The target is a type II toxin-antitoxin system PemK/MazF family toxin from Alphaproteobacteria, with this sequence: MLVAFSLPGSTPGGGTILIAWIVMALNFYPRAGQVLMCSFSGFVEPEMIKPRPVVVVSPRLPRRSQIVTVVPISLTEPVPLMPYQVRLSKNYHPDEPDDLPCWAIADHVMNLGLYRLSGFKIGRRKWATPQMTGDDLAAVRDGVLHGLGMFPVAKP

The starting design is an 85-residue minibinder: GFSRNERAAYEAFEMIFFQMLQNGPSPEELRQFLREAGEVFGPRVVAAGARELVEDEGLDPSSPLYQAYEEVYRELEEEDRRLRQ

This is the structural model for those sequences.
């Protein structure tokens, strides 16, 4: 059964059929800690332009639709490691080893339309939507704060 | 072939369309869905993905649902051609 997606304060009476099916296919409106594959079509360097996993960092927010706040995940080790670059406790990509190192690049926090997001294909007609641990999610959210200058930068 | 972002869009569309088909849409719901998807994912991605899934699921070519798919498929192919000029 579909969840209603034409909410007051969004597009009145006119939510799109596509958004309804995106939410149905993802099993729910994407929530904090969910790890999804993301398309970056239309982005231009130095923005991230390659498809990659993202983690949703926004909670379900009232009067917000079609948009979630995400942090991209990278396999490229940052050198040096900054407070807004969070080494995750495991690799959440279903096709990668759990111990393959990866980092949430939290200074790249962004708001994206749901249409950019999918589960990870793990077989014919089968997709996974992994959930990040509470500890990792908390660390990623702290990284976002560092990216916003909310924590003091370390002094020489 | 498809770019990396087009492949990602293709897989997203396939996931969504498969779910939609499993829920037994009306022909008009299918038309609306494919047109919206074409605008969001691009007509090339949607035309290719819709054809693959419709063939895999074995929709009856004489059915109103298949006719709805075929109508929009032709629209998407024409739009893809226009965009490649």
């Amino acid at each position: 059964m579909l969840v209603a997606f034409s909410l007051p304060g969004s597009t009145p009476g006119g939510g799109t059929i596509l958004i309804a099916w995106i939410v149905m296919a993802l099993n729910f409106y994407p929530r904090a800690g969910q790890v999804l594959m993301c398309s970056f079509s239309g982005f231009v360097e130095p923005e991230m332009i390659k498809p990659r996993p993202v983690v949703v960092v926004s909670p379900r927010l009232p009067r917000r639709s079609q948009i979630v706040t995400v942090v991209p995940i990278s396999l490229t080790e940052p050198v040096p490691l900054m407070p807004y670059q969070v080494r995750l406790s495991k690799n959440y990509h279903p096709d990668e080893p759990d111990d393959l190192p990866c980092w949430a690049i939290a200074d790249h926090v962004m708001n994206l339309g749901l249409y950019r997001l999918s589960g990870f294909k793990i077989g014919r007609r089968k997709w996974a939507t992994p959930q990040m641990t509470g500890d990792d999610l908390a660390a990623v959210r702290d990284g976002v704060l560092h990216g916003l200058g909310m924590f003091p930068v370390a002094k020489p | 072939g498809f770019s990396r972002n087009e492949r990602a869009a293709y897989e997203a569309f396939e996931m969504i369309f498969f779910q939609m088909l499993q829920n037994g849409p009306s022909p008009e719901e299918l038309r609306q869905f494919l047109r919206e998807a074409g605008e969001v994912f691009g007509p090339r991605v949607v035309a290719a993905g819709a054809r693959e899934l419709v063939e895999d699921e074995g929709l009856d070519p004489s059915s109103p649902l298949y006719q709805a798919y075929e109508e929009v498929y032709r629209e998407l192919e024409e739009e893809d051609r226009r965009l490649r000029q």

The site on the target has a hydrophobic helical face made of Ile17, Leu18, Trp21, Ile22, Ala25 and Leu26. It also takes in the loop segments Ser39 to Ser41 and Ile49 to Pro51, the stretch from Tyr115 to Gly119, and a basic patch where Lys121, Arg124 and Arg125 accompany Trp127. The binder's first helix spans most of this site, its second covers the area around target Ile17 and Leu18, and its third reaches the basic patch.

All structures and effects on binding described here come from a structure prediction model, and none has been measured in a laboratory. Each trial mutates the current lead, meaning the best binder so far, and is compared with it.

## Trial 1: M15L

Met15, on the binder's first helix, lies against target Ala25, Leu26, Ser118 and Trp127. With leucine in its place, computed binding goes down sharply, and the starting design remains the current lead. The variant has no reliable predicted placement, so its contacts are unknown. Leucine is also hydrophobic, which suggests that shape is the issue: methionine's flexible, unbranched chain may fit where a branched one cannot.

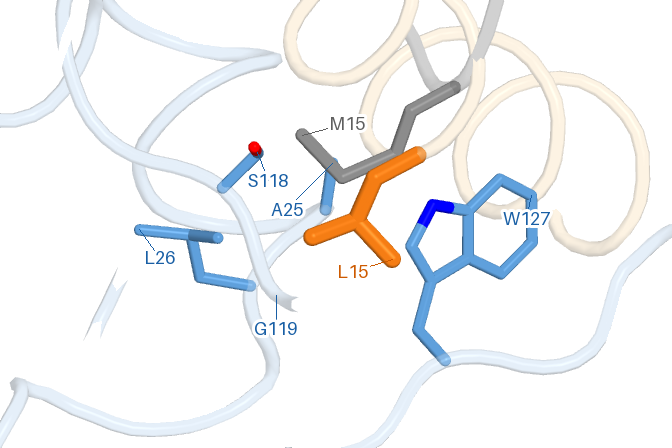
M15L beside target Ala25, Leu26, Ser118 and Trp127, with the old side chain in gray, the new one in orange and target residues in blue. Each close-up shows one of several predicted models, with close polar atoms joined by dashes; the text goes by what most predictions agree on, which may be fewer bonds.

## Trial 2: L53Q

On the binder's third helix, Leu53 rests against target Arg125. Changing it to glutamine sends computed binding far down, and the mutation is dropped. The model cannot place this variant with confidence. Leucine may give the nonpolar part of the arginine side chain a surface to lie on, or help hold the binder's helices together, and a polar amide would do either job less well.

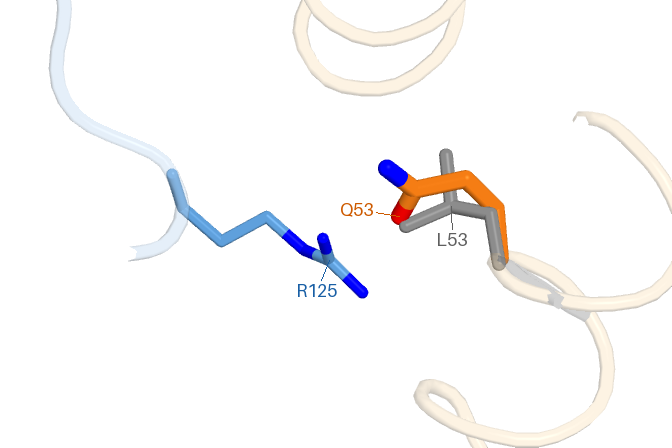
L53Q overlaid on the earlier design's pose, next to target Arg125.

## Trial 3: L53R

The same binder leucine, with its contact to target Arg125, now becomes arginine. Computed binding again goes down steeply, leaving the current lead unchanged. No dependable complex emerges. A positive charge beside the basic patch is probably unfavorable, but since neutral glutamine also fares badly, losing the hydrophobic leucine is the simpler explanation for both.

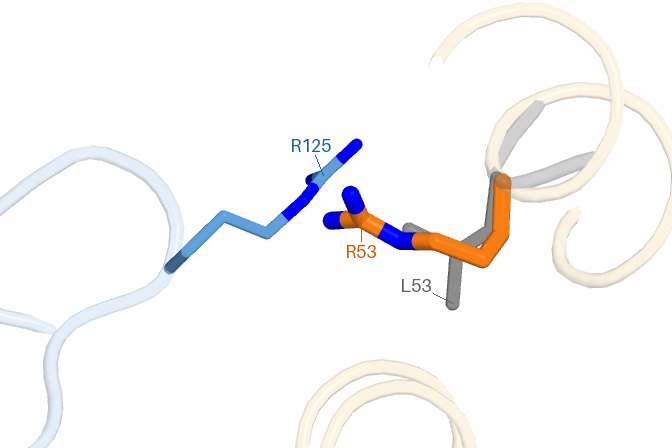
L53R overlaid on the earlier design's pose, next to target Arg125.

## Trial 4: R4E

Arg4, near the start of the binder's first helix, touches target Pro51 and sits close to target Lys50. With glutamate here, computed binding goes up by a large margin, and this variant becomes the current lead. Glu4 keeps the proline contact, and two positive charges no longer face each other. No salt bridge to the lysine appears, so the gain most likely comes from relieving repulsion.

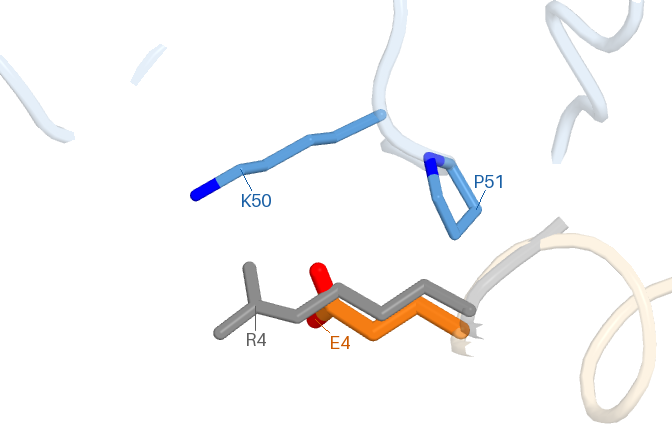
R4E with target Lys50 and Pro51.

## Trial 5: E4I + I16S + D56Q

In the current lead, binder Glu4 touches target Pro51, binder Ile16 lies against target Leu18, Trp21 and Ile22, and binder Asp56 forms salt bridges with target Arg124 and Arg125. Replacing all three takes computed binding a long way down, and none of the mutations is kept. The predicted arrangement is too uncertain to read. Removing two negative charges near basic target residues and shrinking a side chain on the hydrophobic face could each contribute, but their effects cannot be separated.

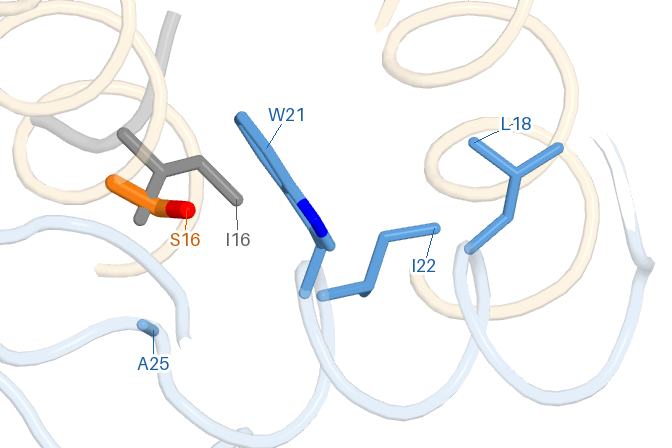
I16S with target Leu18, Trp21, Ile22 and Ala25.

## Trial 6: Q32F

Gln32, on the binder's second helix, leans on target Ile17. Computed binding goes down when it becomes phenylalanine, so glutamine stays. The ring only grazes Ile17, and contacts disappear elsewhere: binder Asn5 with target Ser41, binder Ile16 with target Leu18, and binder Phe18 with target Trp127. The bulkier residue seems to shift how the binder sits while adding little packing of its own.

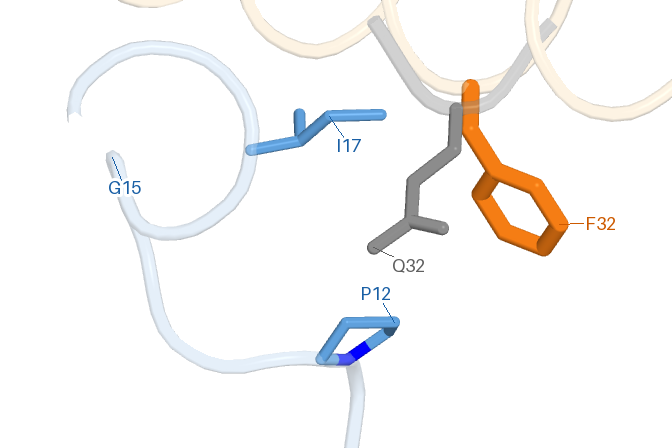
Q32F with target Pro12, Gly15 and Ile17.

## Trial 7: I16T + Q19A + F41Y

These binder positions all meet the target's hydrophobic helix. Ile16 touches target Leu18, Trp21 and Ile22; Gln19 touches target Trp21, Met24 and Ala25; and Phe41 touches target Leu18. Computed binding goes up, and all three mutations join R4E in the current lead.

The smaller Thr16 still meets target Trp21 and Ile22, while Ala19 keeps only target Ala25. Tyr41 retains the Leu18 contact and also reaches target Tyr115, lying against it and hydrogen bonding to its backbone. Farther off, binder Asn5 gains a hydrogen bond to target Ser39, which binder Ala8 now touches too. The new hydroxyl may anchor the second helix while the smaller side chains let the first settle, though no single mutation can be credited.

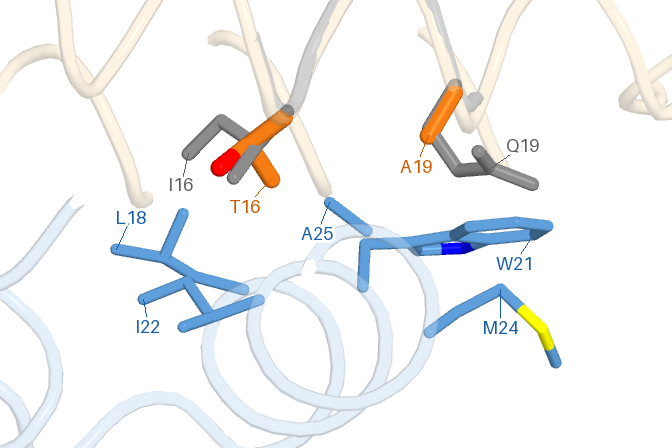
I16T + Q19A with target Leu18, Trp21, Ile22, Met24 and Ala25.

## Trial 8: E14K + M15Y + D56H

Binder Glu14 forms salt bridges with target Lys121 and Arg125 and rests on target Trp127. Its neighbor Met15 sits among target Ala25, Leu26, Ser118 and Trp127, and binder Asp56 pairs with target Arg125. Together the mutations drive computed binding far down and are discarded. The model finds no convincing way to dock the variant. Reversing one charge and removing another at the basic patch is plausibly costly, as is putting a rigid ring in the methionine's space.

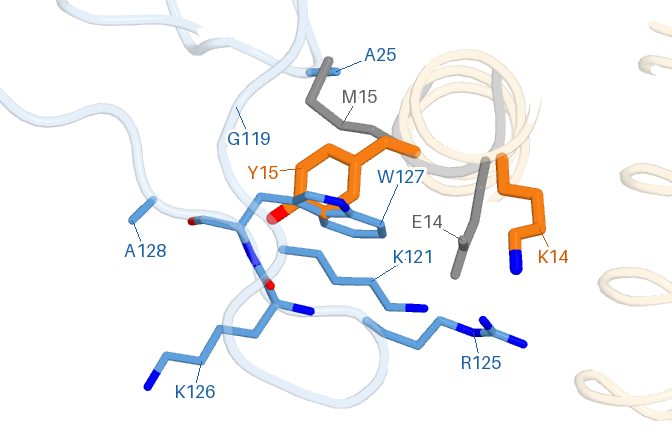
E14K + M15Y overlaid on the earlier design's pose, near target Ala25, Lys121, Arg125 and Trp127.

## Trial 9: E14N

Here binder Glu14 changes alone, from its position against target Lys121, Arg125 and Trp127. Computed binding goes down heavily, and the current lead stands. There is no trustworthy structure to inspect, but asparagine is shorter and uncharged and cannot form the salt bridges. The position appears to need glutamate's charge, its reach, or both.

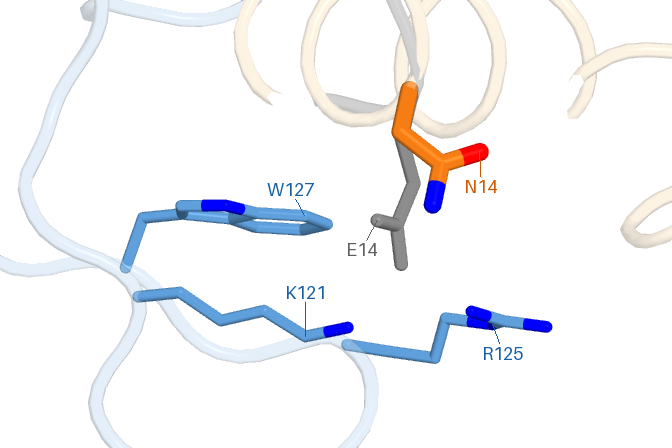
E14N overlaid on the earlier design's pose, with target Lys121, Arg125 and Trp127.

## Trial 10: A37F

Ala37, on the binder's second helix, makes only glancing contact with target Leu18. Phenylalanine brings computed binding down by a wide margin and is not retained. The ring does lie against target Leu18 and Ile22, and binder Glu11 gains a contact with target Lys121. However, binder Glu29 and Phe33 both lose target Ile17, and binder Ala8 loses target Ser39. The ring may act as a wedge, making local contacts while lifting other parts of the binder away.

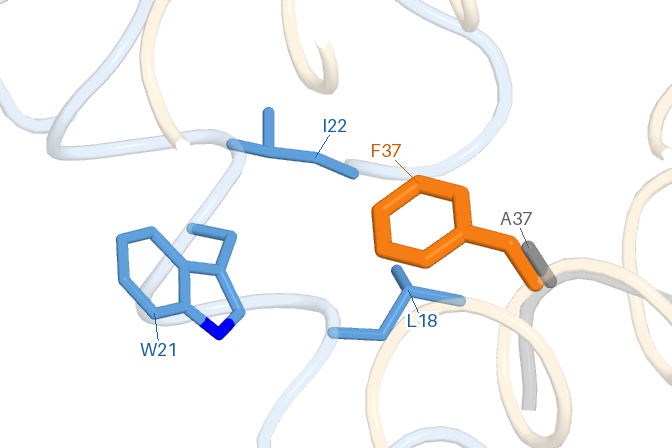
A37F with target Leu18, Trp21 and Ile22.

## Trial 11: N5S

Binder Asn5 hydrogen bonds to target Ser39 and to the backbone of target Phe40, Ser41 and Ile49, and it also nestles against Phe40 and Ser41. With serine, computed binding goes down, so asparagine is kept. Ser5 touches and hydrogen bonds to target Ser41 alone. Its short side chain probably cannot bridge the two target loop segments as the amide does.

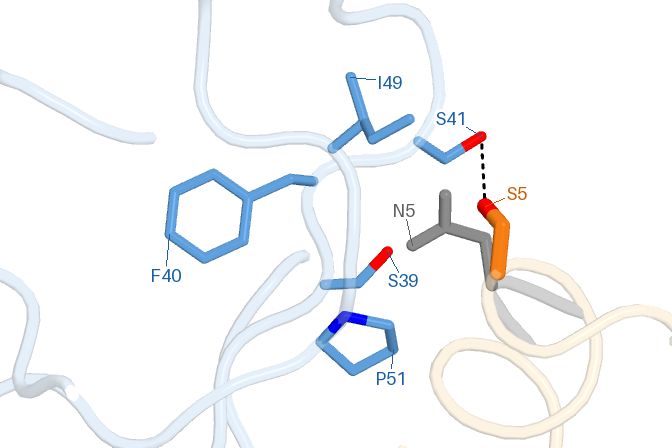
N5S with target Ser39, Phe40, Ser41, Ile49 and Pro51.

## Trial 12: M15L

The mutation from the first trial is now made in the current lead, where binder Met15 still contacts target Ala25, Leu26, Ser118 and Trp127. Once more computed binding goes far down, and methionine stays. The binder's placement is again uncertain. The same result in two backgrounds strengthens the inference that this pocket favors methionine's shape.

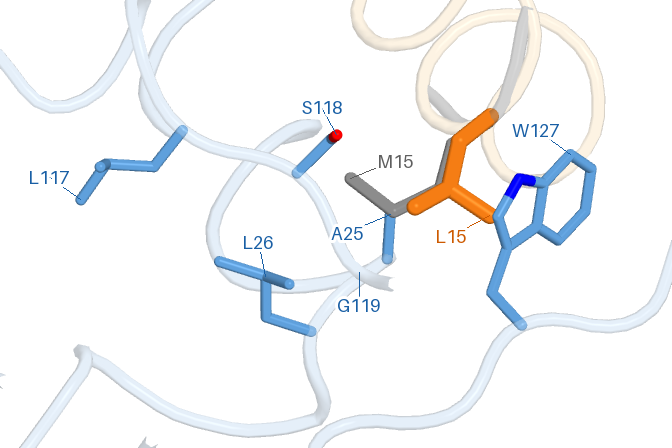
M15L overlaid on the earlier design's pose, among target Ala25, Leu26, Ser118 and Trp127.

## Trial 13: A8R + E11Y + E29F

Binder Ala8 sits against target Ser39 and Pro51, binder Glu11 just brushes target Trp127, and binder Glu29 touches target Ile17. Computed binding goes down markedly for the combination, which is set aside. No reliable complex is predicted. Arginine may be too large for the alanine's space, and all three mutations make the binder less negative against a partly basic site, but the cause remains unresolved.

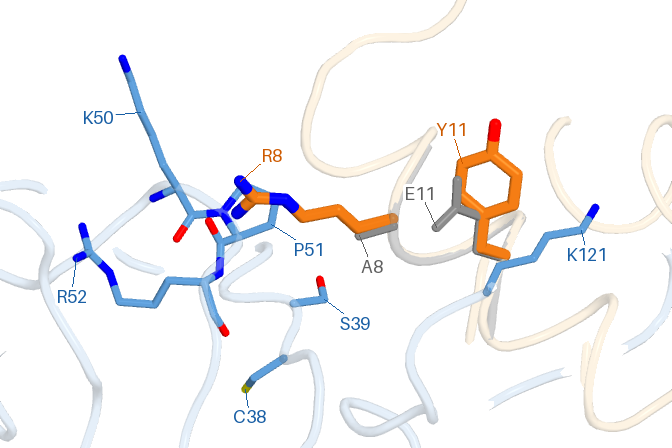
A8R + E11Y overlaid on the earlier design's pose, near target Ser39, Lys50, Pro51, Arg52 and Lys121.

## Trial 14: A12I

Ala12, on the binder's first helix, has only faint contact with target Tyr115, Leu117 and Ser118. Isoleucine moves computed binding up and is carried into the current lead. Ile12 fits against target Arg116, Leu117 and Ser118, probably filling space that alanine leaves open. This apparently outweighs the loss of binder Asn5's hydrogen bonds to target Ser39, Phe40 and Ser41. Its bond to the backbone of target Ile49 survives.

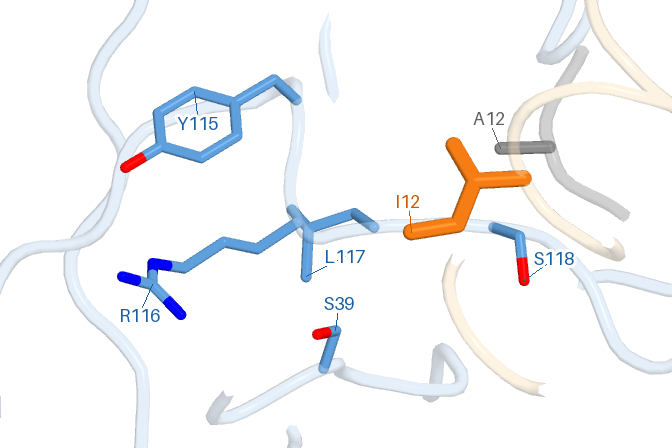
A12I with target Ser39, Tyr115, Arg116, Leu117 and Ser118.

## Trial 15: M15T + E36F + Y41T

Binder Met15 occupies the pocket formed by target Ala25, Leu26, Ser118 and Trp127. Binder Glu36 touches target Ile17 and hydrogen bonds to the backbone there and at Leu18, while binder Tyr41 contacts target Leu18 and Tyr115 and bonds to the latter's backbone. With all three replaced, computed binding goes down greatly, and the current lead is unchanged. The variant cannot be positioned with any certainty. Phenylalanine cannot make glutamate's hydrogen bonds, and the threonines are probably too short to keep the old contacts, so any of the mutations could be responsible.

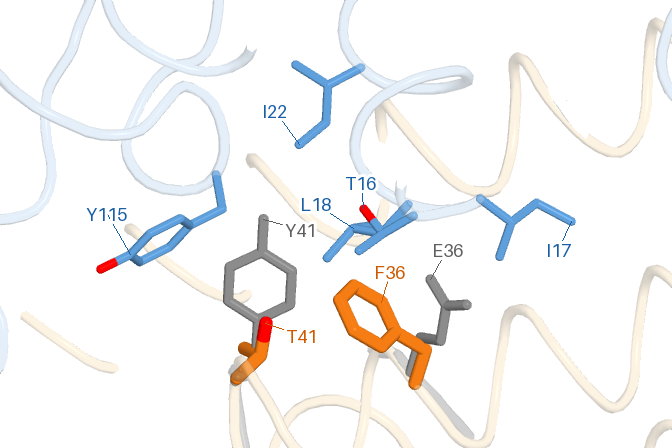
E36F + Y41T overlaid on the earlier design's pose, with target Thr16, Ile17, Leu18, Ile22 and Tyr115.

## Trial 16: M20P

Met20, in the binder's first helix, lies against target Trp21. Proline pulls computed binding sharply down and is rejected. The prediction offers no firm arrangement. Proline lacks the backbone hydrogen that a helix uses for bonding, so it may distort the helix as well as give up the tryptophan contact.

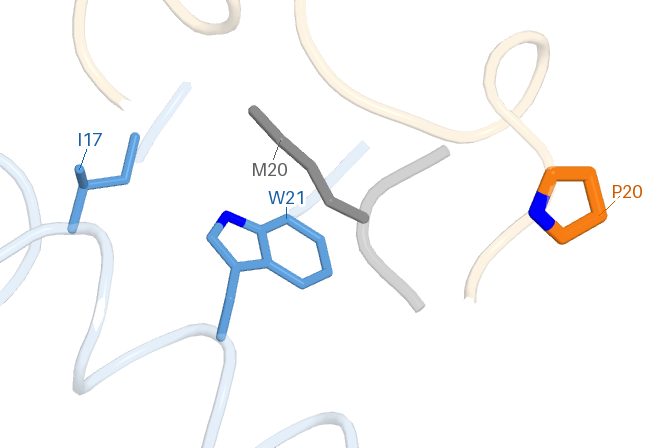
M20P overlaid on the earlier design's pose, with target Ile17 and Trp21.

## Trial 17: E4R + E14S + A47L

Binder Glu4 touches target Pro51, and binder Glu14 pairs with target Lys121 and Arg125 while resting on Trp127. Ala47, on the binder's third helix, has no consistent target contact. Computed binding goes far down, and the mutations are not kept. No credible complex is available, but the result agrees with earlier single mutations: arginine at position 4 and loss of glutamate at position 14 are each unfavorable. The effect of A47L is unknown.

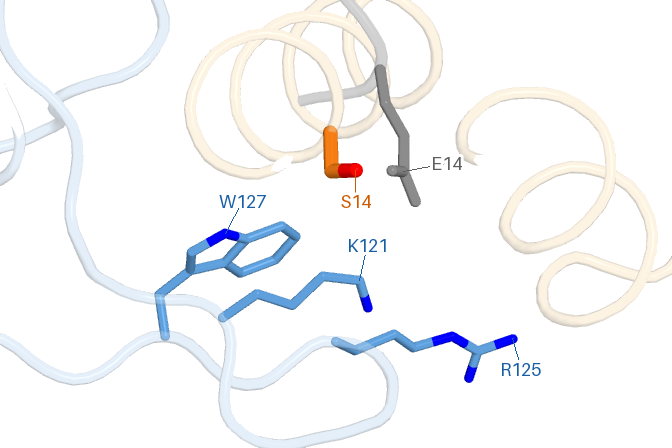
E14S with target Lys121, Arg125 and Trp127.

## The best design and what the target favors

The best design in the series comes from trial 14 and carries R4E + A12I + I16T + Q19A + F41Y: GFSENERAAYEIFEMTFFAMLQNGPSPEELRQFLREAGEVYGPRVVAAGARELVEDEGLDPSSPLYQAYEEVYRELEEEDRRLRQ

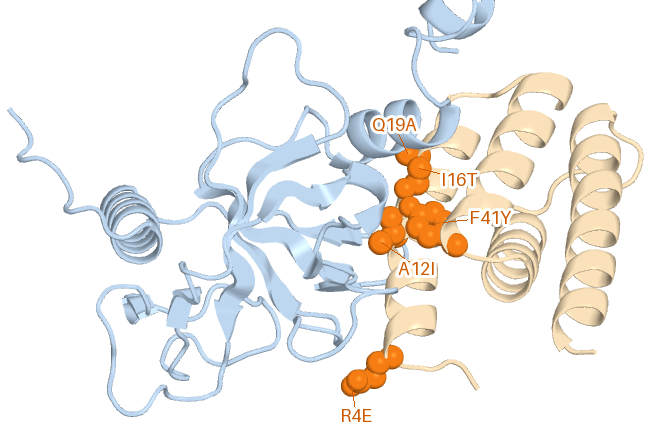
The whole final complex, with the target in pale blue, the binder in pale orange and the side chains that differ from the start as orange spheres.

Its computed binding is far above that of the starting design, and its interface is predicted with confidence.

At the target's basic patch, the predictions favor glutamate at binder position 14, pairing with target Lys121 and Arg125, and a hydrophobic leucine at position 53. Binder Asp56 adds salt bridges here, although it is never changed alone. Near target Lys50, glutamate is strongly preferred to arginine at binder position 4.

Along the binder's first helix, the predictions favor a flexible methionine at 15, isoleucine over alanine at 12, and asparagine over serine at 5 for reaching the target's loops. The target's hydrophobic helix is covered by binder Thr16, Ala19, Met20, Phe33 and Tyr41, with binder Glu36 hydrogen bonding to its backbone. Support for Thr16, Ala19 and Tyr41 applies only to the set.

The predictions argue against losing the acid at binder position 14, putting polar or positive residues at 53, exchanging Met15 even for leucine, and placing proline at 20. They also disfavor phenylalanine at 32 and 37, where added bulk comes with lost contacts elsewhere in the interface.